The target is thioredoxin from Oscillospiraceae, a member of a well-known family of small redox proteins.

Target sequence: MPARVSADNFESEVLESQIPVLVDFYSDSCVPCKKIAPVLSKLETEYAEKVKIVKINTNFDTEITEKYGIEATPTLVLLNKGDEVSRLKGAVSRDDIVSLIDNIKEQI

Starting binder: MLSQEQKEEIVLIIAYNLASLQLRNIPGYTEKEAREKYEELVAKFRGQSEEDIRIWIAGEDEPDSKEAVAKLKKILAEQ

A model of the two together, with the target as the first chain:
Amino acid sequence: MPARVSADNFESEVLESQIPVLVDFYSDSCVPCKKIAPVLSKLETEYAEKVKIVKINTNFDTEITEKYGIEATPTLVLLNKGDEVSRLKGAVSRDDIVSLIDNIKEQI
Amino acid sequence: MLSQEQKEEIVLIIAYNLASLQLRNIPGYTEKEAREKYEELVAKFRGQSEEDIRIWIAGEDEPDSKEAVAKLKKILAEQ
């Protein structure tokens, strides 16, 4: 299961990562977020050497949420060494996430 | 399948639990802020289908929600 990241460890867990980081921005009341959570857990294990997956709670980490302009949940932001490469927002499917991960190389 | 009364009870439990967690992030919150947070969450979950509420309950894994989730699952099992 992706680790929850907050302001306390955002730099070390996300910005300092040596591989791309897929950040799952979620909120407490978001039903679609609950639907993709098990998908992300499986993909985290399957793609562990290619991408790091973490989650950020938008109800609590408002400064990070604002920094990345998160307007809806879920929003998945792909970061490479702290630079945003792409994002997926709204009703995201497993196939959308897999496509994003499989094409990281072409996006960086 | 949930009665209207069971759905309403579930909605209120979810909203109370989430408002309580989110208010911890607002030191010195007023009574008005607490009520507004709770009412916003009530309105949001009242607008959700029974299927989506069940998905939310099954997926809620916040440690501080454990007691609320157990109560919700007990209500769901009363059918």
């Amino acid at each position: 299961m992706p680790a929850r990241v907050s302001a306390d460890n955002f730099e070390s867990e996300v910005l300092e990562s040596q591989i791309p980081v897929l950040v799952d921005f979620y909120s407490d009341s978001c039903v679609p977020c609950k639907k993709i959570a098990p998908v992300l857990s499986k993909l985290e294990t399957e793609y562990a050497e290619k991408v790091k997956i973490v989650k950020i709670n938008t109800n609590f980490d408002t400064e990070i949420t604002e920094k990345y302009g998160i307007e809806a949940t879920p929003t998945l932001v792909l970061l490479n060494k702290g630079d945003e490469v792409s994002r997926l927002k709204g009703a995201v499917s497993r196939d959308d996430i897999v496509s994003l991960i499989d094409n990281i190389k072409e996006q960086i | 399948m949930l009665s209207q009364e069971q759905k309403e009870e579930i909605v209120l439990i979810i909203a109370y639990n989430l408002a309580s967690l989110q208010l911890r992030n607002i030191p010195g919150y007023t009574e008005k802020e607490a009520r507004e947070k709770y009412e916003e969450l009530v309105a949001k979950f009242r607008g959700q289908s029974e299927e989506d509420i069940r998905i939310w309950i099954a997926g809620e894994d916040e440690p501080d929600s454990k007691e609320a989730v157990a109560k919700l699952k007990k209500i769901l099992a009363e059918q």

Every structure and every ranking here is computed; the rankings reflect how good an interface is predicted to be, and no experiment stands behind them.

The first step makes two replacements in the loop after the binder's third helix: lysine in place of Glu60 and glutamate in place of Asp61. In the starting design, Glu60 forms a salt bridge with the target's Lys34, while Asp61 only grazes the target's Met1 and Lys55. The double variant ranks far worse. The model no longer settles on a dependable pose, so new contacts can't be read. A likely factor is charge, since Lys60 would bring a positive group towards the positive Lys34, though the two replacements are not separated.

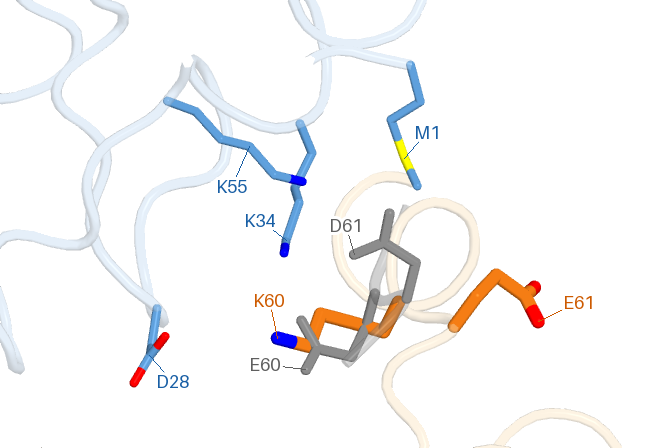
Lysine in place of Glu60 and glutamate in place of Asp61, laid onto the earlier design's pose, with the old side chains gray, the new ones orange, and the target's Met1, Asp28, Lys34 and Lys55 blue. Throughout, dashed lines are the polar contacts of just the one model drawn; the text follows the consensus of the predictions, so the two can differ.

The next step stays in that loop, with aspartate in place of Glu62. The old glutamate lies at the edge of the interface, with only a slight touch on the target's Arg4. The variant ranks about the same as the starting design, which remains the best design so far. Asp62 makes no lasting contact with the target. It keeps the negative charge on a shorter side chain, and there was little contact to lose.

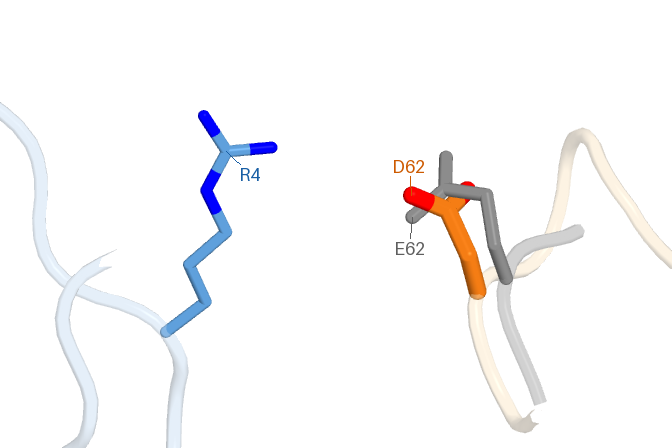
Aspartate in place of Glu62, with the target's Arg4.

Now two aromatic replacements come together: phenylalanine in place of Leu18 on helix 1, and tyrosine in place of Phe45 on helix 2. Leu18 rests against the target's Asp28 and Ser29, and Phe45 covers the same Ser29. The pair ranks far worse, and the predicted complex loses its definition. The larger ring at 18 may not fit where leucine did, or the hydroxyl added at 45 may be unwelcome; this step can't say which matters.

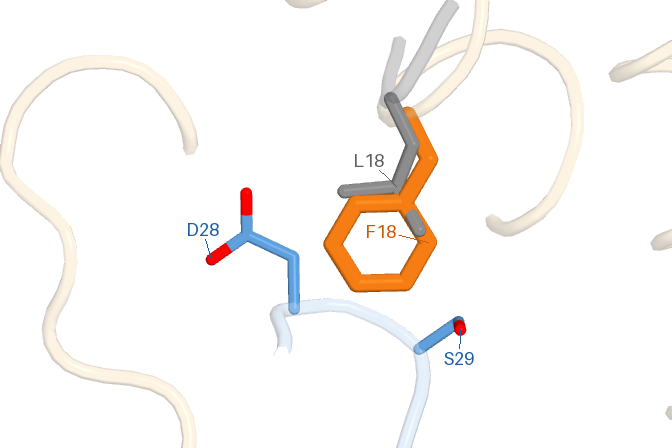
Phenylalanine in place of Leu18, near the target's Asp28 and Ser29.

Back on helix 1, the replacement is arginine in place of Gln22. Glutamine hydrogen-bonds to the target's Asp28 and lies against Asn59. With arginine the design ranks better, and it becomes the best design so far, so Arg22 is carried forward. Arg22 forms a salt bridge with Asp28 and keeps its contact with Asn59. Nearby, the binder's Ile26 now meets the target's Phe60, Lys44 hydrogen-bonds to the backbone of Ser29, and Ile55 reaches Lys34. The probable reason is charge: a positive side chain suits the acidic Asp28 better than a neutral one.

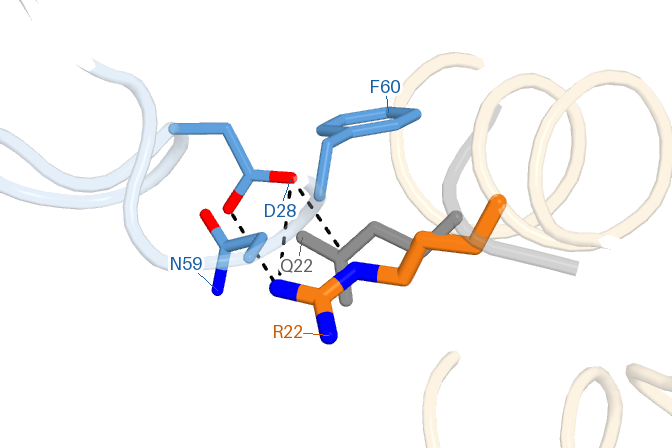
Arginine in place of Gln22, beside the target's Asp28, Asn59 and Phe60.

With Arg22 in place, the next step puts tyrosine in place of Gln48, in the loop between helices 2 and 3. Gln48 makes only slight contact with the target's Val31. The variant ranks about the same, and so is not carried forward. Tyr48 does gain contacts, lying against Val31 and hydrogen-bonding to the backbone of Ser29, and Arg22 now touches Phe60. But Leu18 loses its contact with Ser29, Lys44 its hydrogen bond to the Ser29 backbone, and Asp52 its salt bridge with the target's Lys35. Gains and losses plausibly cancel.

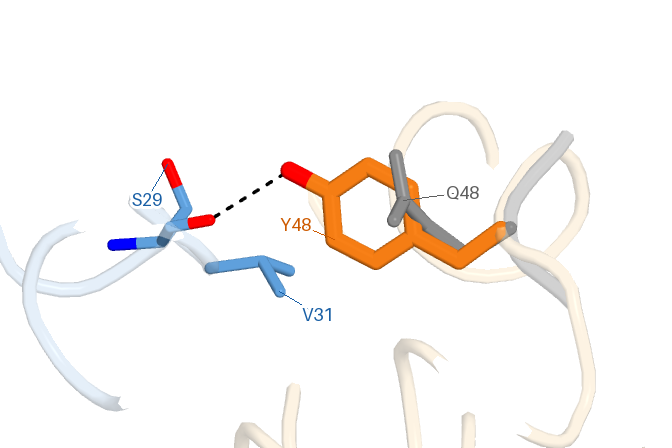
Tyrosine in place of Gln48, with the target's Ser29 and Val31.

Helix 4 is next, with glutamate in place of Ala77, a residue that has no lasting contact with the target. The design ranks about the same. Glu77 doesn't reach the target either, which fits the unchanged result: a new charge away from the interface has nothing there to pair with.

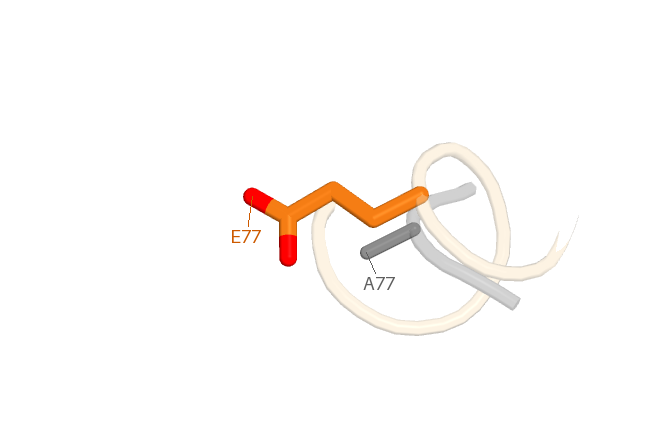
Glutamate in place of Ala77, with no target residue close enough to be drawn.

This step returns to position 60 with a milder replacement, aspartate in place of Glu60. The glutamate forms a salt bridge with the target's Lys34, and aspartate carries the same charge on a side chain one carbon shorter. The variant ranks worse. The salt bridge is still there in the model, but the binder's Ile55 no longer rests against Lys34. The shorter reach may draw the loop and its neighbors into a less favorable arrangement, so keeping the charge is not enough.

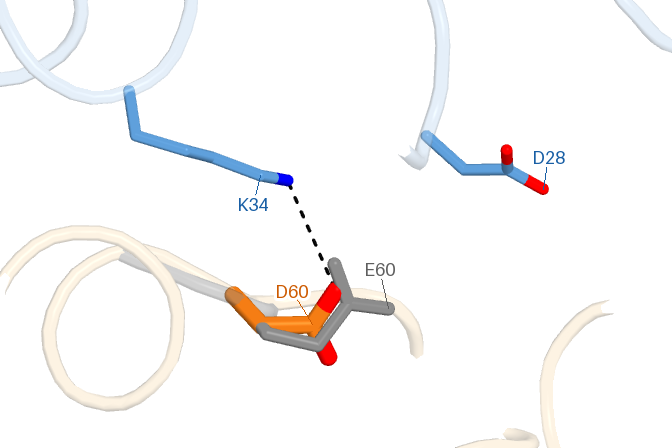
Aspartate in place of Glu60, with the target's Asp28 and Lys34.

On helix 3, glutamate goes in place of Trp56. The tryptophan is a broad contact: it covers the target's Ser29, Val31 and Lys34 and hydrogen-bonds to the backbone of Asp28. The variant ranks far worse, and its predicted placement on the target is too uncertain to give new contacts. Glutamate can't supply the large aromatic surface that tryptophan lays over this patch, and its negative charge would sit near Asp28.

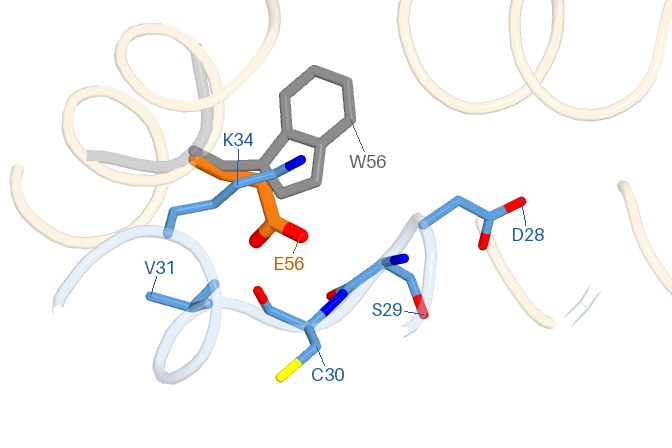
Glutamate in place of Trp56, laid onto the earlier design's pose, with the target's Asp28, Ser29, Cys30, Val31 and Lys34.

Two larger side chains arrive together: phenylalanine in place of Leu21 on helix 1, and tryptophan in place of Ile55 on helix 3. Leu21 makes light contact with the target's Phe60, while Ile55 nestles against Val31, Lys34 and Lys35. The pair ranks far worse. Phe21 has no lasting contact, Trp55 keeps only Lys35, and Arg22 loses Asn59. Added bulk seems to cost fit here, though the step doesn't show which replacement does more harm.

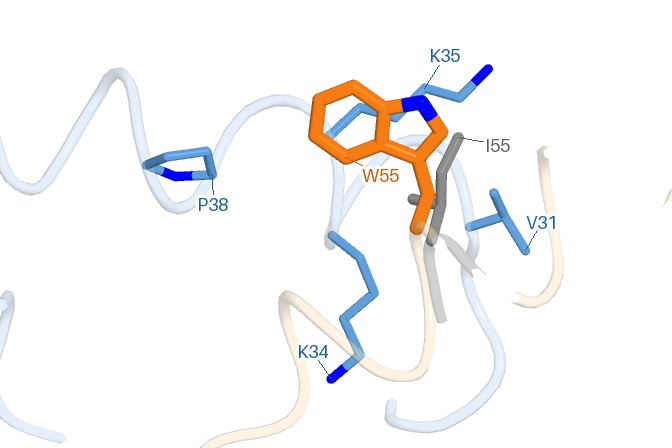
Tryptophan in place of Ile55, near the target's Val31, Lys34, Lys35 and Pro38.

The loop is tested again with serine in place of Asp61 and valine in place of Glu62. In the best design so far, Asp61 forms a salt bridge with the target's Lys55, and Glu62 pairs with Arg4 and hydrogen-bonds to Tyr26. The double variant ranks far worse, with no trustworthy pose to inspect. Both replacements remove a negative charge that faces a basic target residue, which probably explains the drop, though their shares are unknown.

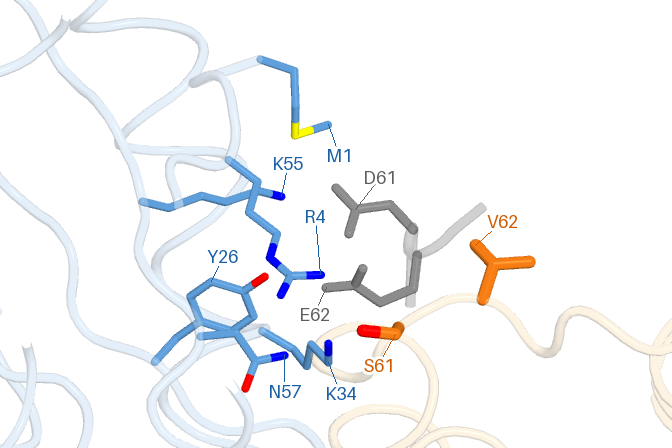
Serine in place of Asp61 and valine in place of Glu62, laid onto the earlier design's pose, with the target's Met1, Arg4, Tyr26, Lys34, Lys55 and Asn57.

Next, tyrosine goes in place of Arg22, and a second tyrosine in place of Gly59 near the end of helix 3. Arg22 holds its salt bridge with the target's Asp28 and touches Asn59; Gly59 just brushes Lys34. The pair ranks worse. Tyr22 contacts and hydrogen-bonds to Asn59 but has no charge to offer Asp28. Tyr59 gains Lys34 and Pro38, yet Lys44 and Trp56 lose contacts with Ser29, and Ile55 loses Val31. The lost charge pairing is a likely contributor, but Tyr59 may share the blame.

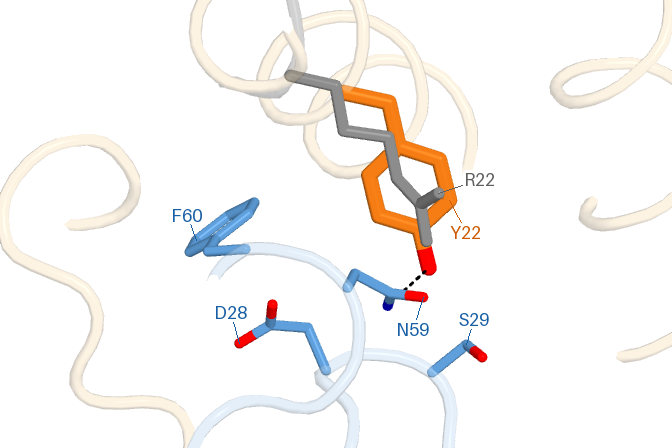
Tyrosine in place of Arg22, with the target's Asp28, Ser29, Asn59 and Phe60.

Smaller side chains come into play with glycine in place of Phe45 on helix 2 and alanine in place of Gly59. Phe45 covers the target's Ser29, and Gly59 again has only its slight touch on Lys34. The design ranks far worse. Gly45 leaves Ser29 uncovered, Lys44 loses its side-chain hydrogen bond and its close contact there, and Trp56 loses Val31, while Ala59 gains contact with Lys34. The missing aromatic ring is the likelier cause, although the two replacements are not tested apart.

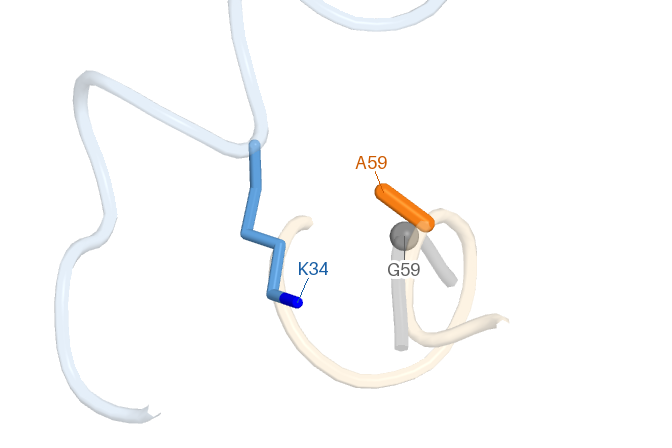
Alanine in place of Gly59, with the target's Lys34.

Isoleucine in place of Asp52 and aspartate in place of Gly59 make up the next step, both on helix 3. Asp52 lies against the target's Val31 and forms a salt bridge with Lys35. The pair ranks far worse, and the model gives no reliable arrangement. Isoleucine could suit Val31 but can't answer the charge of Lys35; how much Asp59 adds to the loss is unknown.

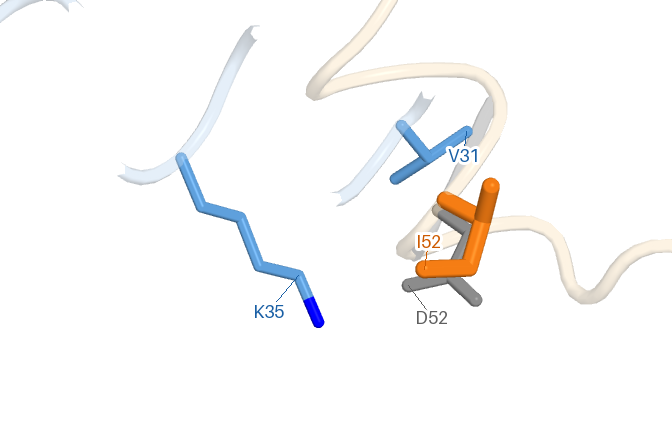
Isoleucine in place of Asp52, laid onto the earlier design's pose, with the target's Val31 and Lys35.

Position 18 now gets a replacement of its own, tyrosine in place of Leu18. The leucine is still in contact with the target's Asp28 and Ser29. The variant ranks far worse, and the pose falls apart in the prediction. With nothing else changed, the loss belongs to this position. Tyrosine is larger and more polar than leucine, and probably doesn't fit the same space.

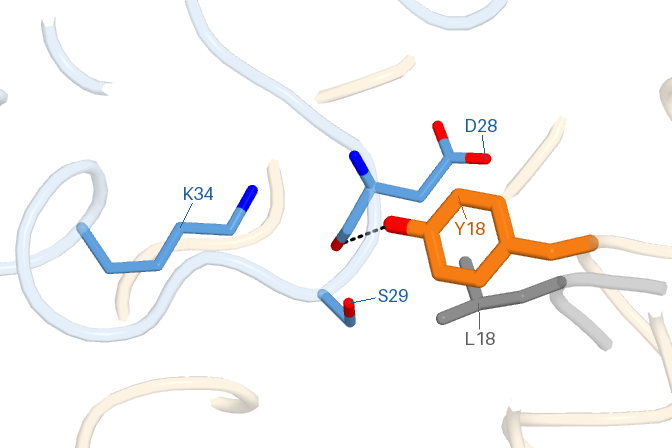
Tyrosine in place of Leu18, near the target's Asp28, Ser29 and Lys34.

Two residues that meet Ser29 change together: histidine in place of Lys44 on helix 2, and asparagine in place of Trp56 on helix 3. Lys44 hydrogen-bonds to both the side chain and the backbone of the target's Ser29, and Trp56 has the broad contacts described earlier. The design ranks far worse, without a clear pose. Asparagine, like glutamate before it, lacks tryptophan's aromatic surface, which may be enough to account for the fall; the effect of His44 stays hidden.

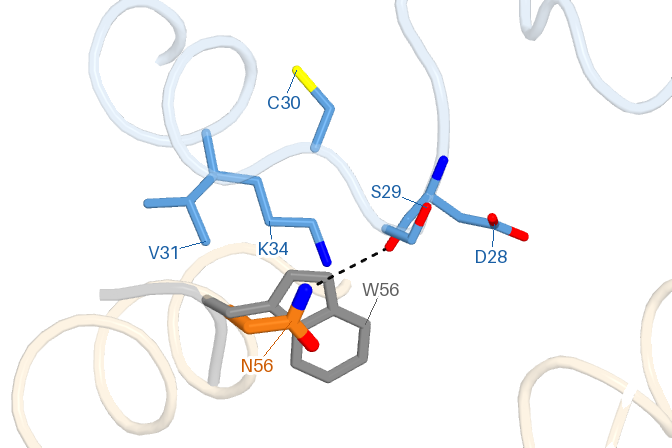
Asparagine in place of Trp56, with the target's Asp28, Ser29, Cys30, Val31 and Lys34.

Valine in place of Leu18 is paired with proline in place of Asp61. Valine is still greasy but smaller than leucine, and proline has no charge to set against the target's Lys55, which Asp61 pairs with. The double variant ranks far worse, and its binding mode can't be modelled with confidence. Lost reach at 18 and lost charge at 61 are both plausible reasons.

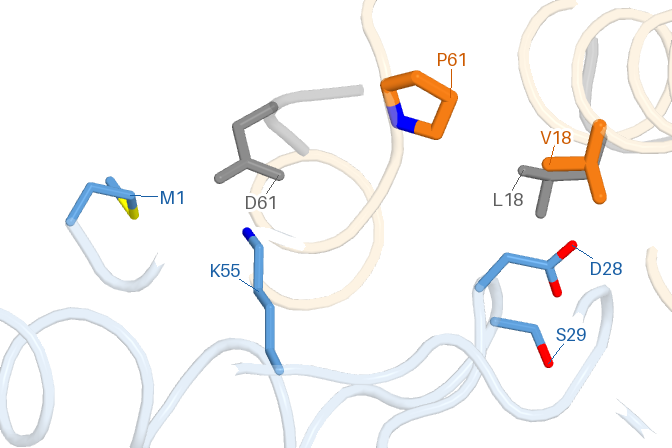
Valine in place of Leu18 and proline in place of Asp61, laid onto the earlier design's pose, with the target's Met1, Asp28, Ser29 and Lys55.

Aspartate in place of Glu62 returns, this time with valine in place of Ala68 on helix 4. Glu62 now pairs with the target's Arg4 and hydrogen-bonds to Tyr26, while Ala68 makes no lasting contact. The pair ranks better and becomes the best design so far, so Asp62 and Val68 join Arg22. The contacts don't explain it: neither new residue holds on to the target, Asp52 loses its salt bridge with Lys35, and Ile55 loses Lys34. The credit can't be divided between the two.

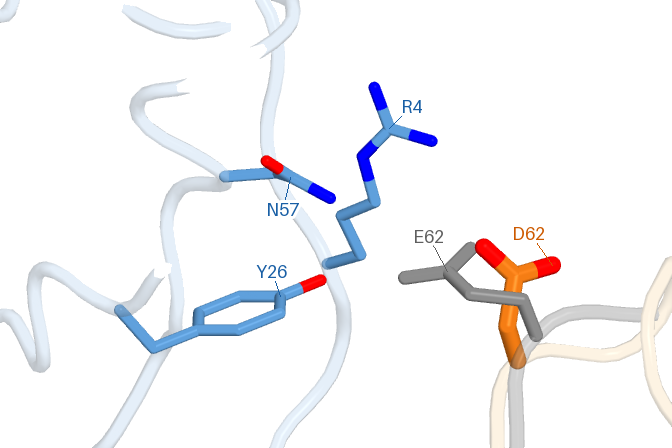
Aspartate in place of Glu62, with the target's Arg4, Tyr26 and Asn57.

From this new best, glutamate goes in place of Arg22 and aspartate in place of Pro63, at the start of helix 4. Arg22 pairs with the target's Asp28 and lies against Asn59 and Phe60; Pro63 has no lasting contact. The variant ranks far worse. Glu22 sits close to Asp28 with the same negative charge and loses the other two contacts. Repulsion is the likely reason, though Asp63 may contribute.

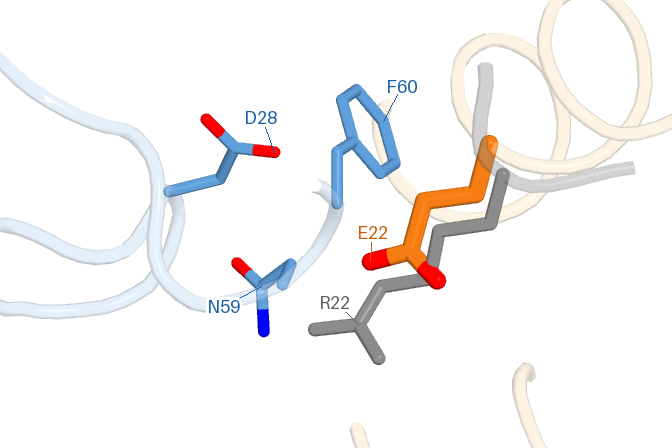
Glutamate in place of Arg22, with the target's Asp28, Asn59 and Phe60.

The same glutamate in place of Arg22 is now combined with tyrosine in place of Gln48, which has only its faint touch on the target's Val31. The pair ranks worse. Tyr48 contacts Val31 and hydrogen-bonds to the backbone of Ser29 and Val31, and Asp52 regains its salt bridge with Lys35. Glu22 keeps Asn59 but again faces Asp28 with a like charge, while Ile26 loses Phe60 and Trp56 loses Ser29. The new contacts don't appear to make up for the mismatch.

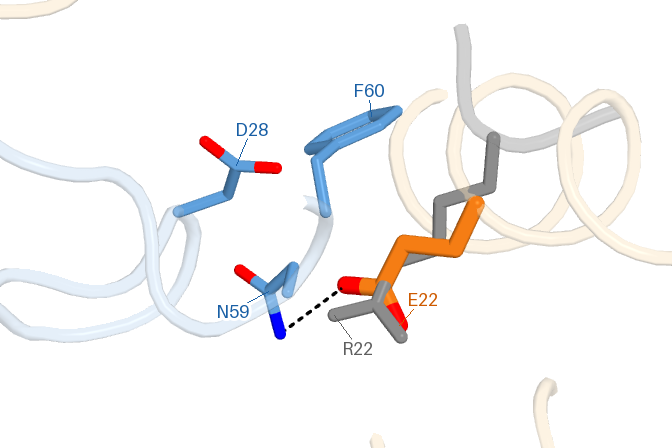
Glutamate in place of Arg22, in the variant that also carries tyrosine in place of Gln48, with the target's Asp28, Asn59 and Phe60.

No later design overtakes the one with Arg22, Asp62 and Val68, which is the overall best and ranks far better than the starting design.

Final binder: MLSQEQKEEIVLIIAYNLASLRLRNIPGYTEKEAREKYEELVAKFRGQSEEDIRIWIAGEDDPDSKEVVAKLKKILAEQ

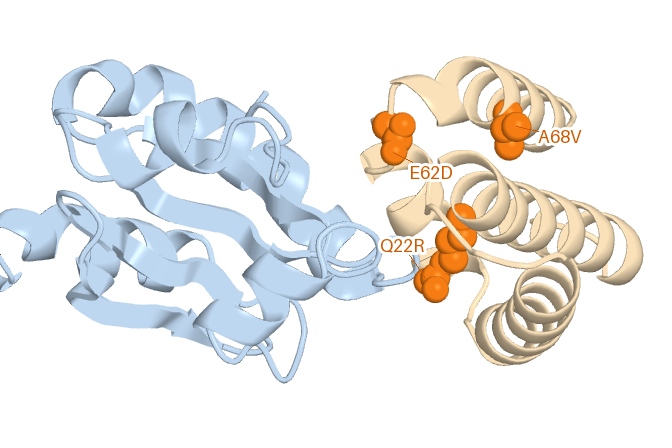
The whole final complex, with the target pale blue, the binder pale orange, and the side chains that differ from the starting design as orange spheres.

What the predictions favor is a binder that matches a small patch of thioredoxin in both shape and charge. At the center, around the target's Asp28, Ser29 and Val31, they favor Leu18 and Trp56. Tyrosine at 18 and glutamate at 56 each do great harm alone, and the other replacements there fail in company, so both larger and smaller side chains at 18, and small polar or charged ones at 56, are best avoided. Phe45 and Ile55 also look worth keeping as greasy contacts, though they were only changed alongside other residues.

Charge matters around this center. Position 22 wants a positive side chain facing Asp28: arginine improves on glutamine, while tyrosine and glutamate rank worse in every pairing tried. Near the target's Lys34 and Lys55, negative side chains are favored at 60 and 61. At 60, length counts too, since aspartate ranks worse than glutamate even with its salt bridge intact. The evidence for Asp61, and for Lys44 beside Ser29 and Asp52 beside Val31, comes only from paired replacements, as does the case for leaving Gly59 alone.

Position 62 tolerates aspartate, and Val68 may help from outside the interface, but their shared gain remains unexplained. Finally, an added contact is not a gain in itself: Tyr48 makes several and leaves the ranking about where it was, because a new contact helps only if the old ones survive it.